Designing a nanobody against TIM50

The target is the FCP1 homology domain of mitochondrial import inner membrane translocase subunit TIM50 from Caenorhabditis elegans.

Target sequence: YLQPKYTIVIELKNILVHPEWTYKTGYRFLKRPALDYFLDVIGYPNFEVVIYSSESMMTAAPVVDSFDPKQRIMYKLFRDCTKYMNGHHVKDLSKLNRDLSKVIYIDFDAKSGQLNPENMLRVPEWKGNMDDTSLVDLAELLKTI

Starting nanobody, numbered sequentially along the chain: EVQLVESGGGVVQPGGSLRLSCAASGFTIGDYNLYWYRQAAGIERELIASISTEGSTDYVDSVKGRFTISRDNSENTMYLQMNSLRAEDTGLYYCAAAHDEYSFTIEMYWGQGTLVTVSS

Every structure and effect described here rests on a computed model of the interface, not on measurement.

1. The first trial makes the swaps Y102S and Y109D in the binder's CDR3 loop. Y102 grazes target K31 and P69, and Y109 grazes target T25. Predicted affinity decreases, and the starting design stays. The variant cannot be placed reliably on the target, and such faint original contacts do not explain the loss.

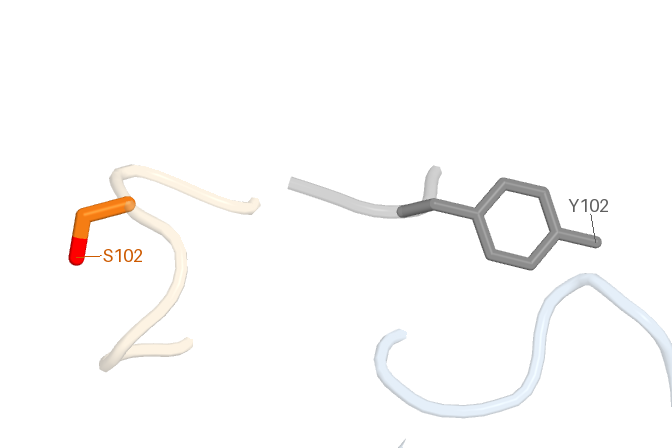
Y102S with the old binder laid onto the new pose, the old side chain gray and the new orange; target residues, blue in close-ups, are too distant to be drawn here. In every panel, a dashed line is a polar contact in that particular model; the discussion ignores those that don't recur across predictions.

2. Y35L in CDR1 is paired with E101W in CDR3. Y35 rests against target P62 and hydrogen-bonds to target D65, while E101 has no steady partner. The result is a far poorer predicted binder and is dropped. Its position is uncertain. Leucine lacks the hydroxyl that bonds to D65, a plausible cause, though the bulky tryptophan may contribute.

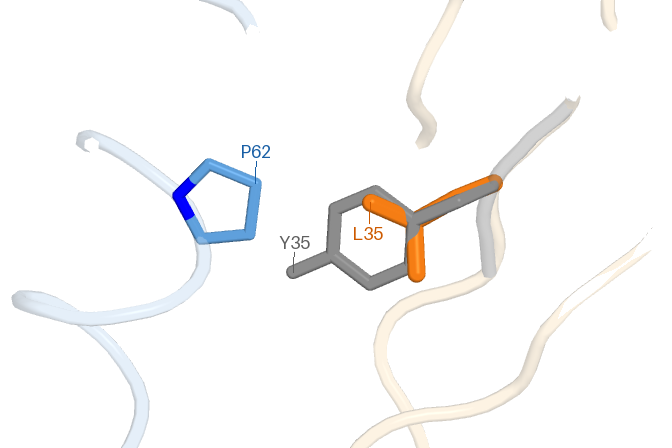
Y35L beside target P62, with the old binder laid onto the new pose.

3. A98K and M108Y both enlarge CDR3 side chains. A98 lightly touches target P62 and S66, and M108 lies against that same proline. The pair is expected to hurt greatly and is not kept. No dependable binding arrangement emerges. Either larger residue could crowd the target helix that carries P62.

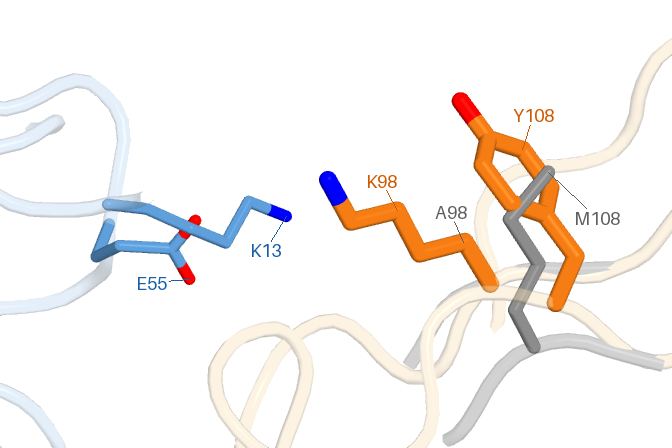
M108Y and A98K with target K13 and E55, the old binder overlaid on the new pose.

4. Next come D100F and F104L. Binder D100 just reaches target S66, while F104 makes a backbone-to-backbone hydrogen bond with target K31 and leans on target M130. Predicted affinity decreases sharply, so the starting design stands. The new contacts cannot be trusted. Leucine may cover M130 less well than a flat ring does, but the trial does not separate the two swaps.

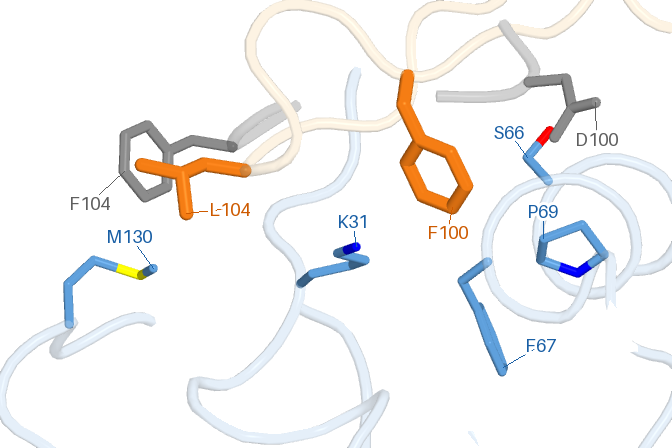
D100F and F104L near target K31, S66, F67, P69 and M130, the old binder overlaid on the new pose.

5. S103Y and I106F add two aromatic rings to CDR3. S103 grazes target K31. I106 pairs its backbone with target F29 and nestles among target K31, V63, S66 and F67. The swaps are predicted to diminish binding greatly and are discarded. The binder has no reliable placement, perhaps because the hollow that holds isoleucine cannot take a rigid phenyl ring.

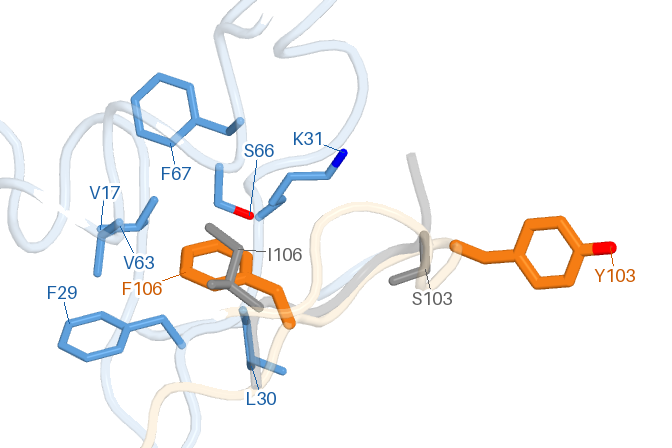
I106F and S103Y with target residues including F29, K31, V63, S66 and F67.

6. This trial combines D100E with Y102I. The old residues make only glancing contacts, D100 with target S66 and Y102 with target K31 and P69. The variant is a poorer predicted binder and is set aside. Its docking is uncertain, and the contacts offer no clear cause. Both this trial and the first remove Y102, hinting that the tyrosine may support the loop's shape.

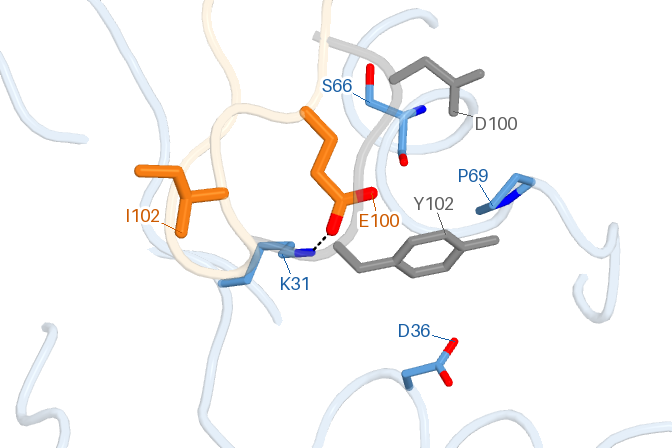
D100E and Y102I with target K31, D36, S66 and P69.

7. S56R in CDR2 accompanies E107V in CDR3. Binder S56 has no stable contact, whereas E107 lies against target R28 and forms a salt bridge with it. Predicted affinity increases greatly, making this the best design so far. R56 only brushes target Q71, V107 only brushes R28, and binder D100 now presses against target K31. These modest contacts do not fully explain the gain. Valine favors an extended backbone and might steady the neighboring pairing with the target strand, but neither swap is tested alone.

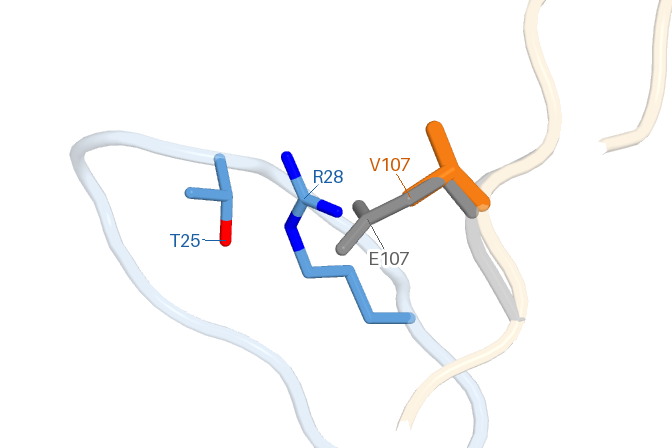
E107V beside target T25 and R28.

8. D100F and M108I are made on this new design. D100 contacts target K31 and S66, with a salt bridge to the lysine, and M108 sits against target P62. Together they are expected to hurt, and the trial 7 design remains. F100 meets target K31, S66 and F67, while I108 lies against target T59 instead of P62. Binder I106 trades packing against K31 for target F29, and binder E101 loses its salt bridge to target R28. In this loop, the added nonpolar contact may not repay the lost charge pairing and proline contact.

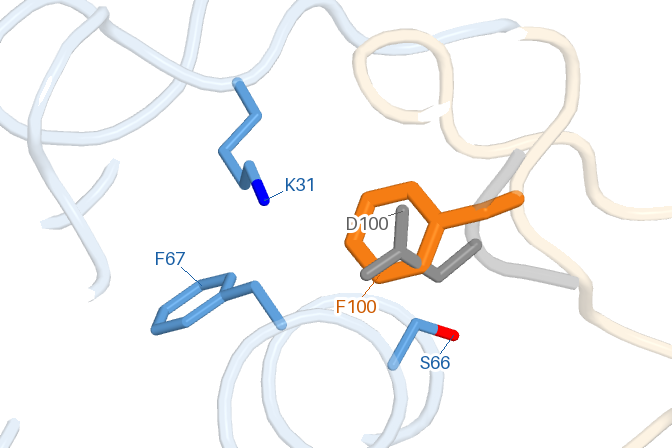
D100F with target K31, S66 and F67.

9. The swaps T28S in CDR1 and D58S in CDR2 alter binder residues that have no steady hold on the target. Predicted affinity is essentially unchanged, and neither is carried forward. The serines also find no lasting partner, which probably explains the indifference. Contacts appear elsewhere without evident benefit: binder E44 hydrogen-bonds to target S56, and binder M108 and Y109 meet target T59 and T25, respectively.

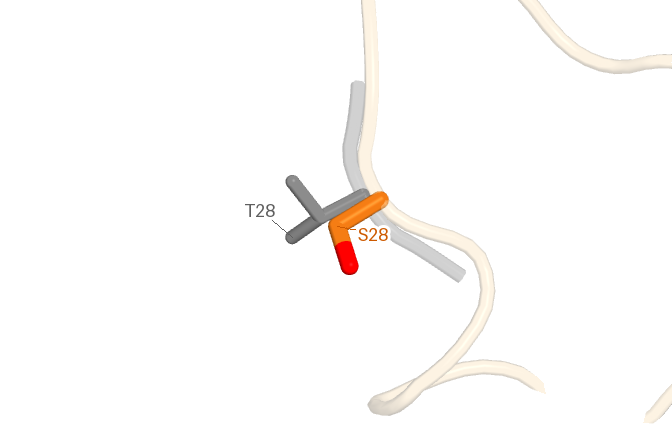
Binder swap T28S, with no target residue near enough to be drawn.

10. A98Q and I106Q put glutamine at two nonpolar positions. A98 skims target P62 and S66. I106 still bonds to the backbone of target F29 and sits among target K31, V63, S66 and F67. This is a much poorer predicted binder, and it is rejected. No trustworthy arrangement is found. A polar amide is probably costly to bury beside V63 and F67, and extra bulk at position 98 may add to the trouble.

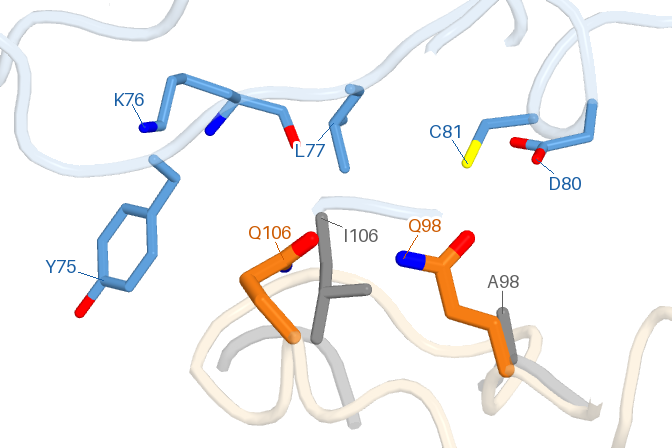
I106Q and A98Q with target Y75, K76, L77, D80 and C81, the old binder overlaid on the new pose.

11. H99G is combined with M108I. Binder H99 grazes target S66, and M108 rests on target P62. The pair is predicted to boost binding greatly and gives the best design so far. G99 still grazes S66, while I108 spans target F29, T59 and P62. Binder A98 settles against P62 and binder E101 against target R28, although D100 loses its packing against target K31. Since M108I also appears in trial 8, its value may depend on context. Glycine could give the loop the freedom to seat the branched side chain between the target's strand and helix.

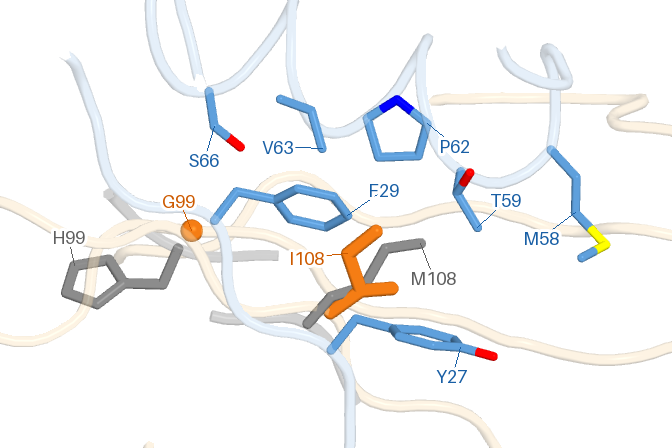
M108I and H99G with target residues including F29, T59, P62 and S66.

12. R56M and V107W revisit the positions changed in trial 7. By now R56 lies along target Q71 and hydrogen-bonds to it, and V107 rests against target R28. Predicted affinity decreases steeply, so both swaps are dropped. M56 has no steady contact. W107 reaches target T25 and R28, and binder V2, D100 and T105 gain contacts, but binder E101 loses its salt bridge to R28 and I108 leaves target P62. The likely costs are the missing Q71 bond and a large ring that displaces its neighbors.

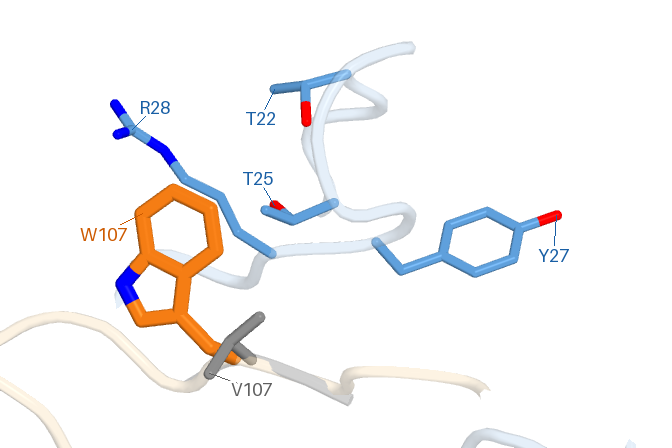
V107W with target T22, T25, Y27 and R28.

13. This trial tests E101Y and Y109H. E101 lies against target R28 in a salt bridge, while Y109 has no consistent partner. Predicted binding is about the same, and the trial 11 design is retained. Y101 still contacts R28, and binder T105 gains a hydrogen bond to it. Binder A98 and I108 lose their packing against target P62, and I108 also leaves target F29. The new bond may offset these losses, and the salt bridge appears dispensable here.

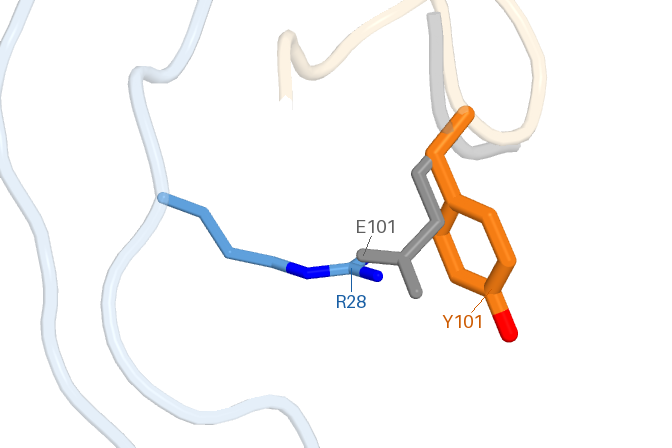
E101Y beside target R28.

14. D100G removes a side chain, and V107Y enlarges one. D100 forms a salt bridge with target K31, and V107 touches target R28. The combination is expected to hurt and is not adopted. G100 makes no steady contact, while Y107 reaches target T25 and R28. Binder T105 and I108 gain contacts with target R28 and V63, respectively, but binder E101 lets go of R28 and R56 loses its hydrogen bond to target Q71. As in trial 12, an aromatic residue at 107 may disturb the arrangement around R28, though the lost K31 bridge could also matter.

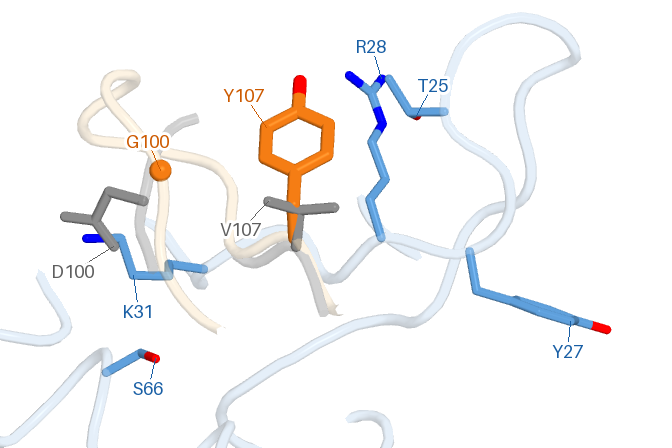
V107Y and D100G with target T25, Y27, R28, K31 and S66.

15. T53V in CDR2 is paired with D100F. T53 has no steady target contact, and D100 holds its salt bridge to target K31. Predicted affinity increases slightly, enough to make this the best design so far. V53 also lacks a partner, while F100 lies across target K31, S66 and F67. Binder T105 takes over from E101 in packing against target R28, and K31 loses its hydrogen bond with binder S103 and its packing with I106. The ring may narrowly repay these losses. Unlike in trial 8, G99 is present and the E101 salt bridge survives, but a contribution from V53 cannot be excluded.

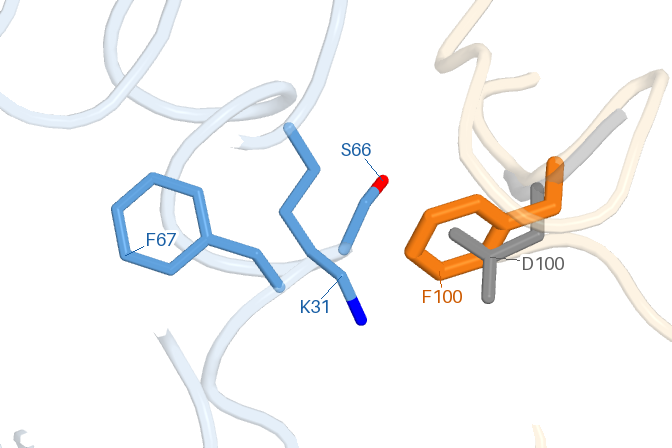
D100F alongside target K31, S66 and F67.

16. The next swaps are R56H and I106L. R56 touches and hydrogen-bonds to target Q71. I106 bonds to the backbone of target F29 and fits against target V63, S66 and F67. The pair is predicted to diminish binding and is left out. H56 has no steady hold on Q71. L106 keeps the backbone bond and the S66 and F67 contacts but exchanges V63 for F29, and binder E101 regains packing against target R28. Histidine may be too short, and leucine's different branching may fill the hollow less well.

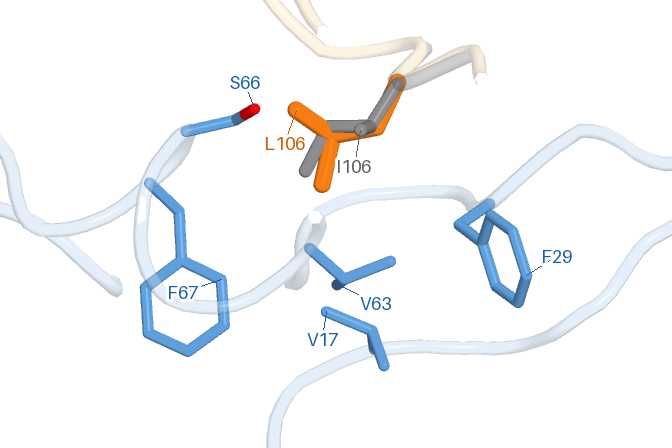
I106L among target V17, F29, V63, S66 and F67.

17. Y35R is tried with E101W. Y35 still lies against target P62 and bonds to target D65, and E101 forms a salt bridge with target R28. The variant is a far poorer predicted binder and is discarded. Its placement is unreliable. Arginine could in principle pair with D65, but it probably cannot reproduce the ring's fit against proline. Both trials that replace Y35 also include E101W, so the blame cannot be assigned.

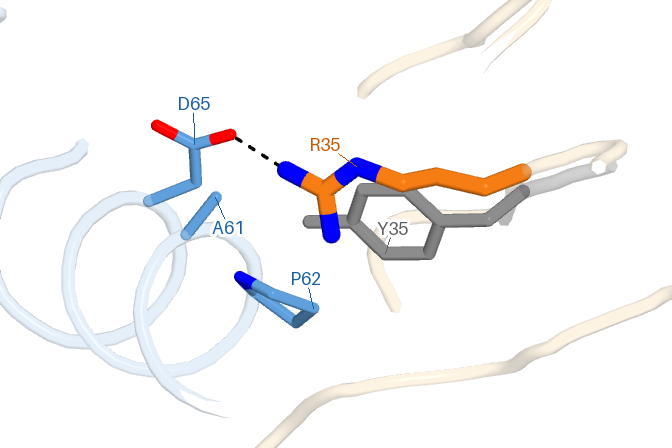
Y35R with target A61, P62 and D65.

18. F104D and I106D introduce two acidic side chains. F104 contacts target K31 and M130, and I106 contacts target V63, S66 and F67. Their backbones bond to those of target K31 and F29, respectively. The swaps are expected to hurt severely, and the best design so far stands. No reliable complex emerges. Burying carboxylates against nonpolar surface is probably costly, and aspartate's weak preference for strands may also loosen the backbone pairing.

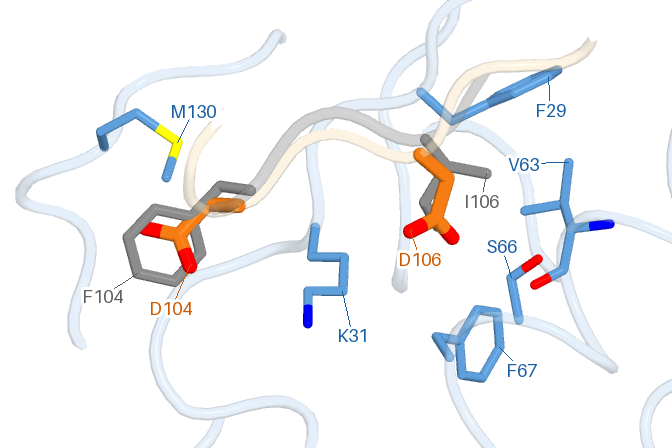
I106D and F104D with target F29, K31, V63, S66, F67 and M130.

The best design overall comes from trial 15 and carries T53V, S56R, H99G, D100F, E107V and M108I. It is a far better predicted binder than the starting nanobody, and its interface is modelled with confidence.

Final sequence: EVQLVESGGGVVQPGGSLRLSCAASGFTIGDYNLYWYRQAAGIERELIASISVEGRTDYVDSVKGRFTISRDNSENTMYLQMNSLRAEDTGLYYCAAAGFEYSFTIVIYWGQGTLVTVSS

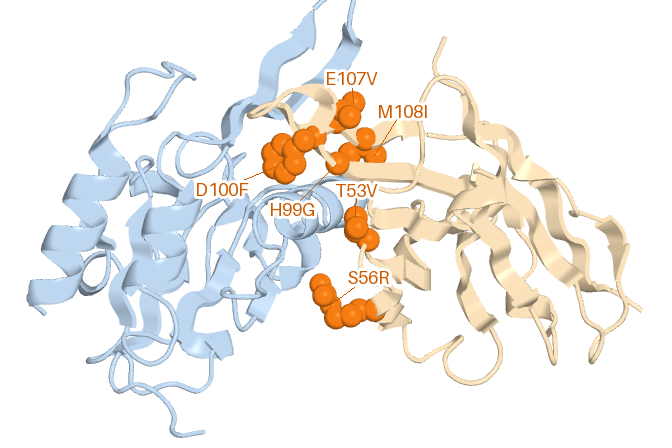
The whole final complex, with the target pale blue, the binder pale orange and the side chains that differ from the start as orange spheres.

The predictions favor a CDR3 that pairs its backbone with the target strand at F29 and K31 and presents nonpolar side chains to the adjacent helix. Binder F104 and I106 supply that pairing, with a ring against target M130 and an isoleucine against target V63, S66 and F67. Around them, the preferred binder combination is a small A98, a flexible G99, a compact V107 beside target R28, and I108 against target T59 and P62. Phenylalanine at binder position 100 accompanies a slight gain only in the loop that already has G99 and I108.

Outside CDR3, the favored design keeps Y35 against target P62 and D65, and a long hydrogen-bond donor, R56, reaching target Q71. The binder's framework residues Y37, R45 and W110 gather around target M58, though no trial tests them.

Because every trial pairs two swaps, the warnings are inferences. In the binder, the predictions disfavor polar, aromatic or differently branched residues at 106, long side chains at 98, aromatic rings at 107, and replacement of Y35, Y102 or F104. Individual salt bridges to target R28 and K31 appear negotiable, and the models seem to reward a close fit along the strand and helix more consistently than charge pairing.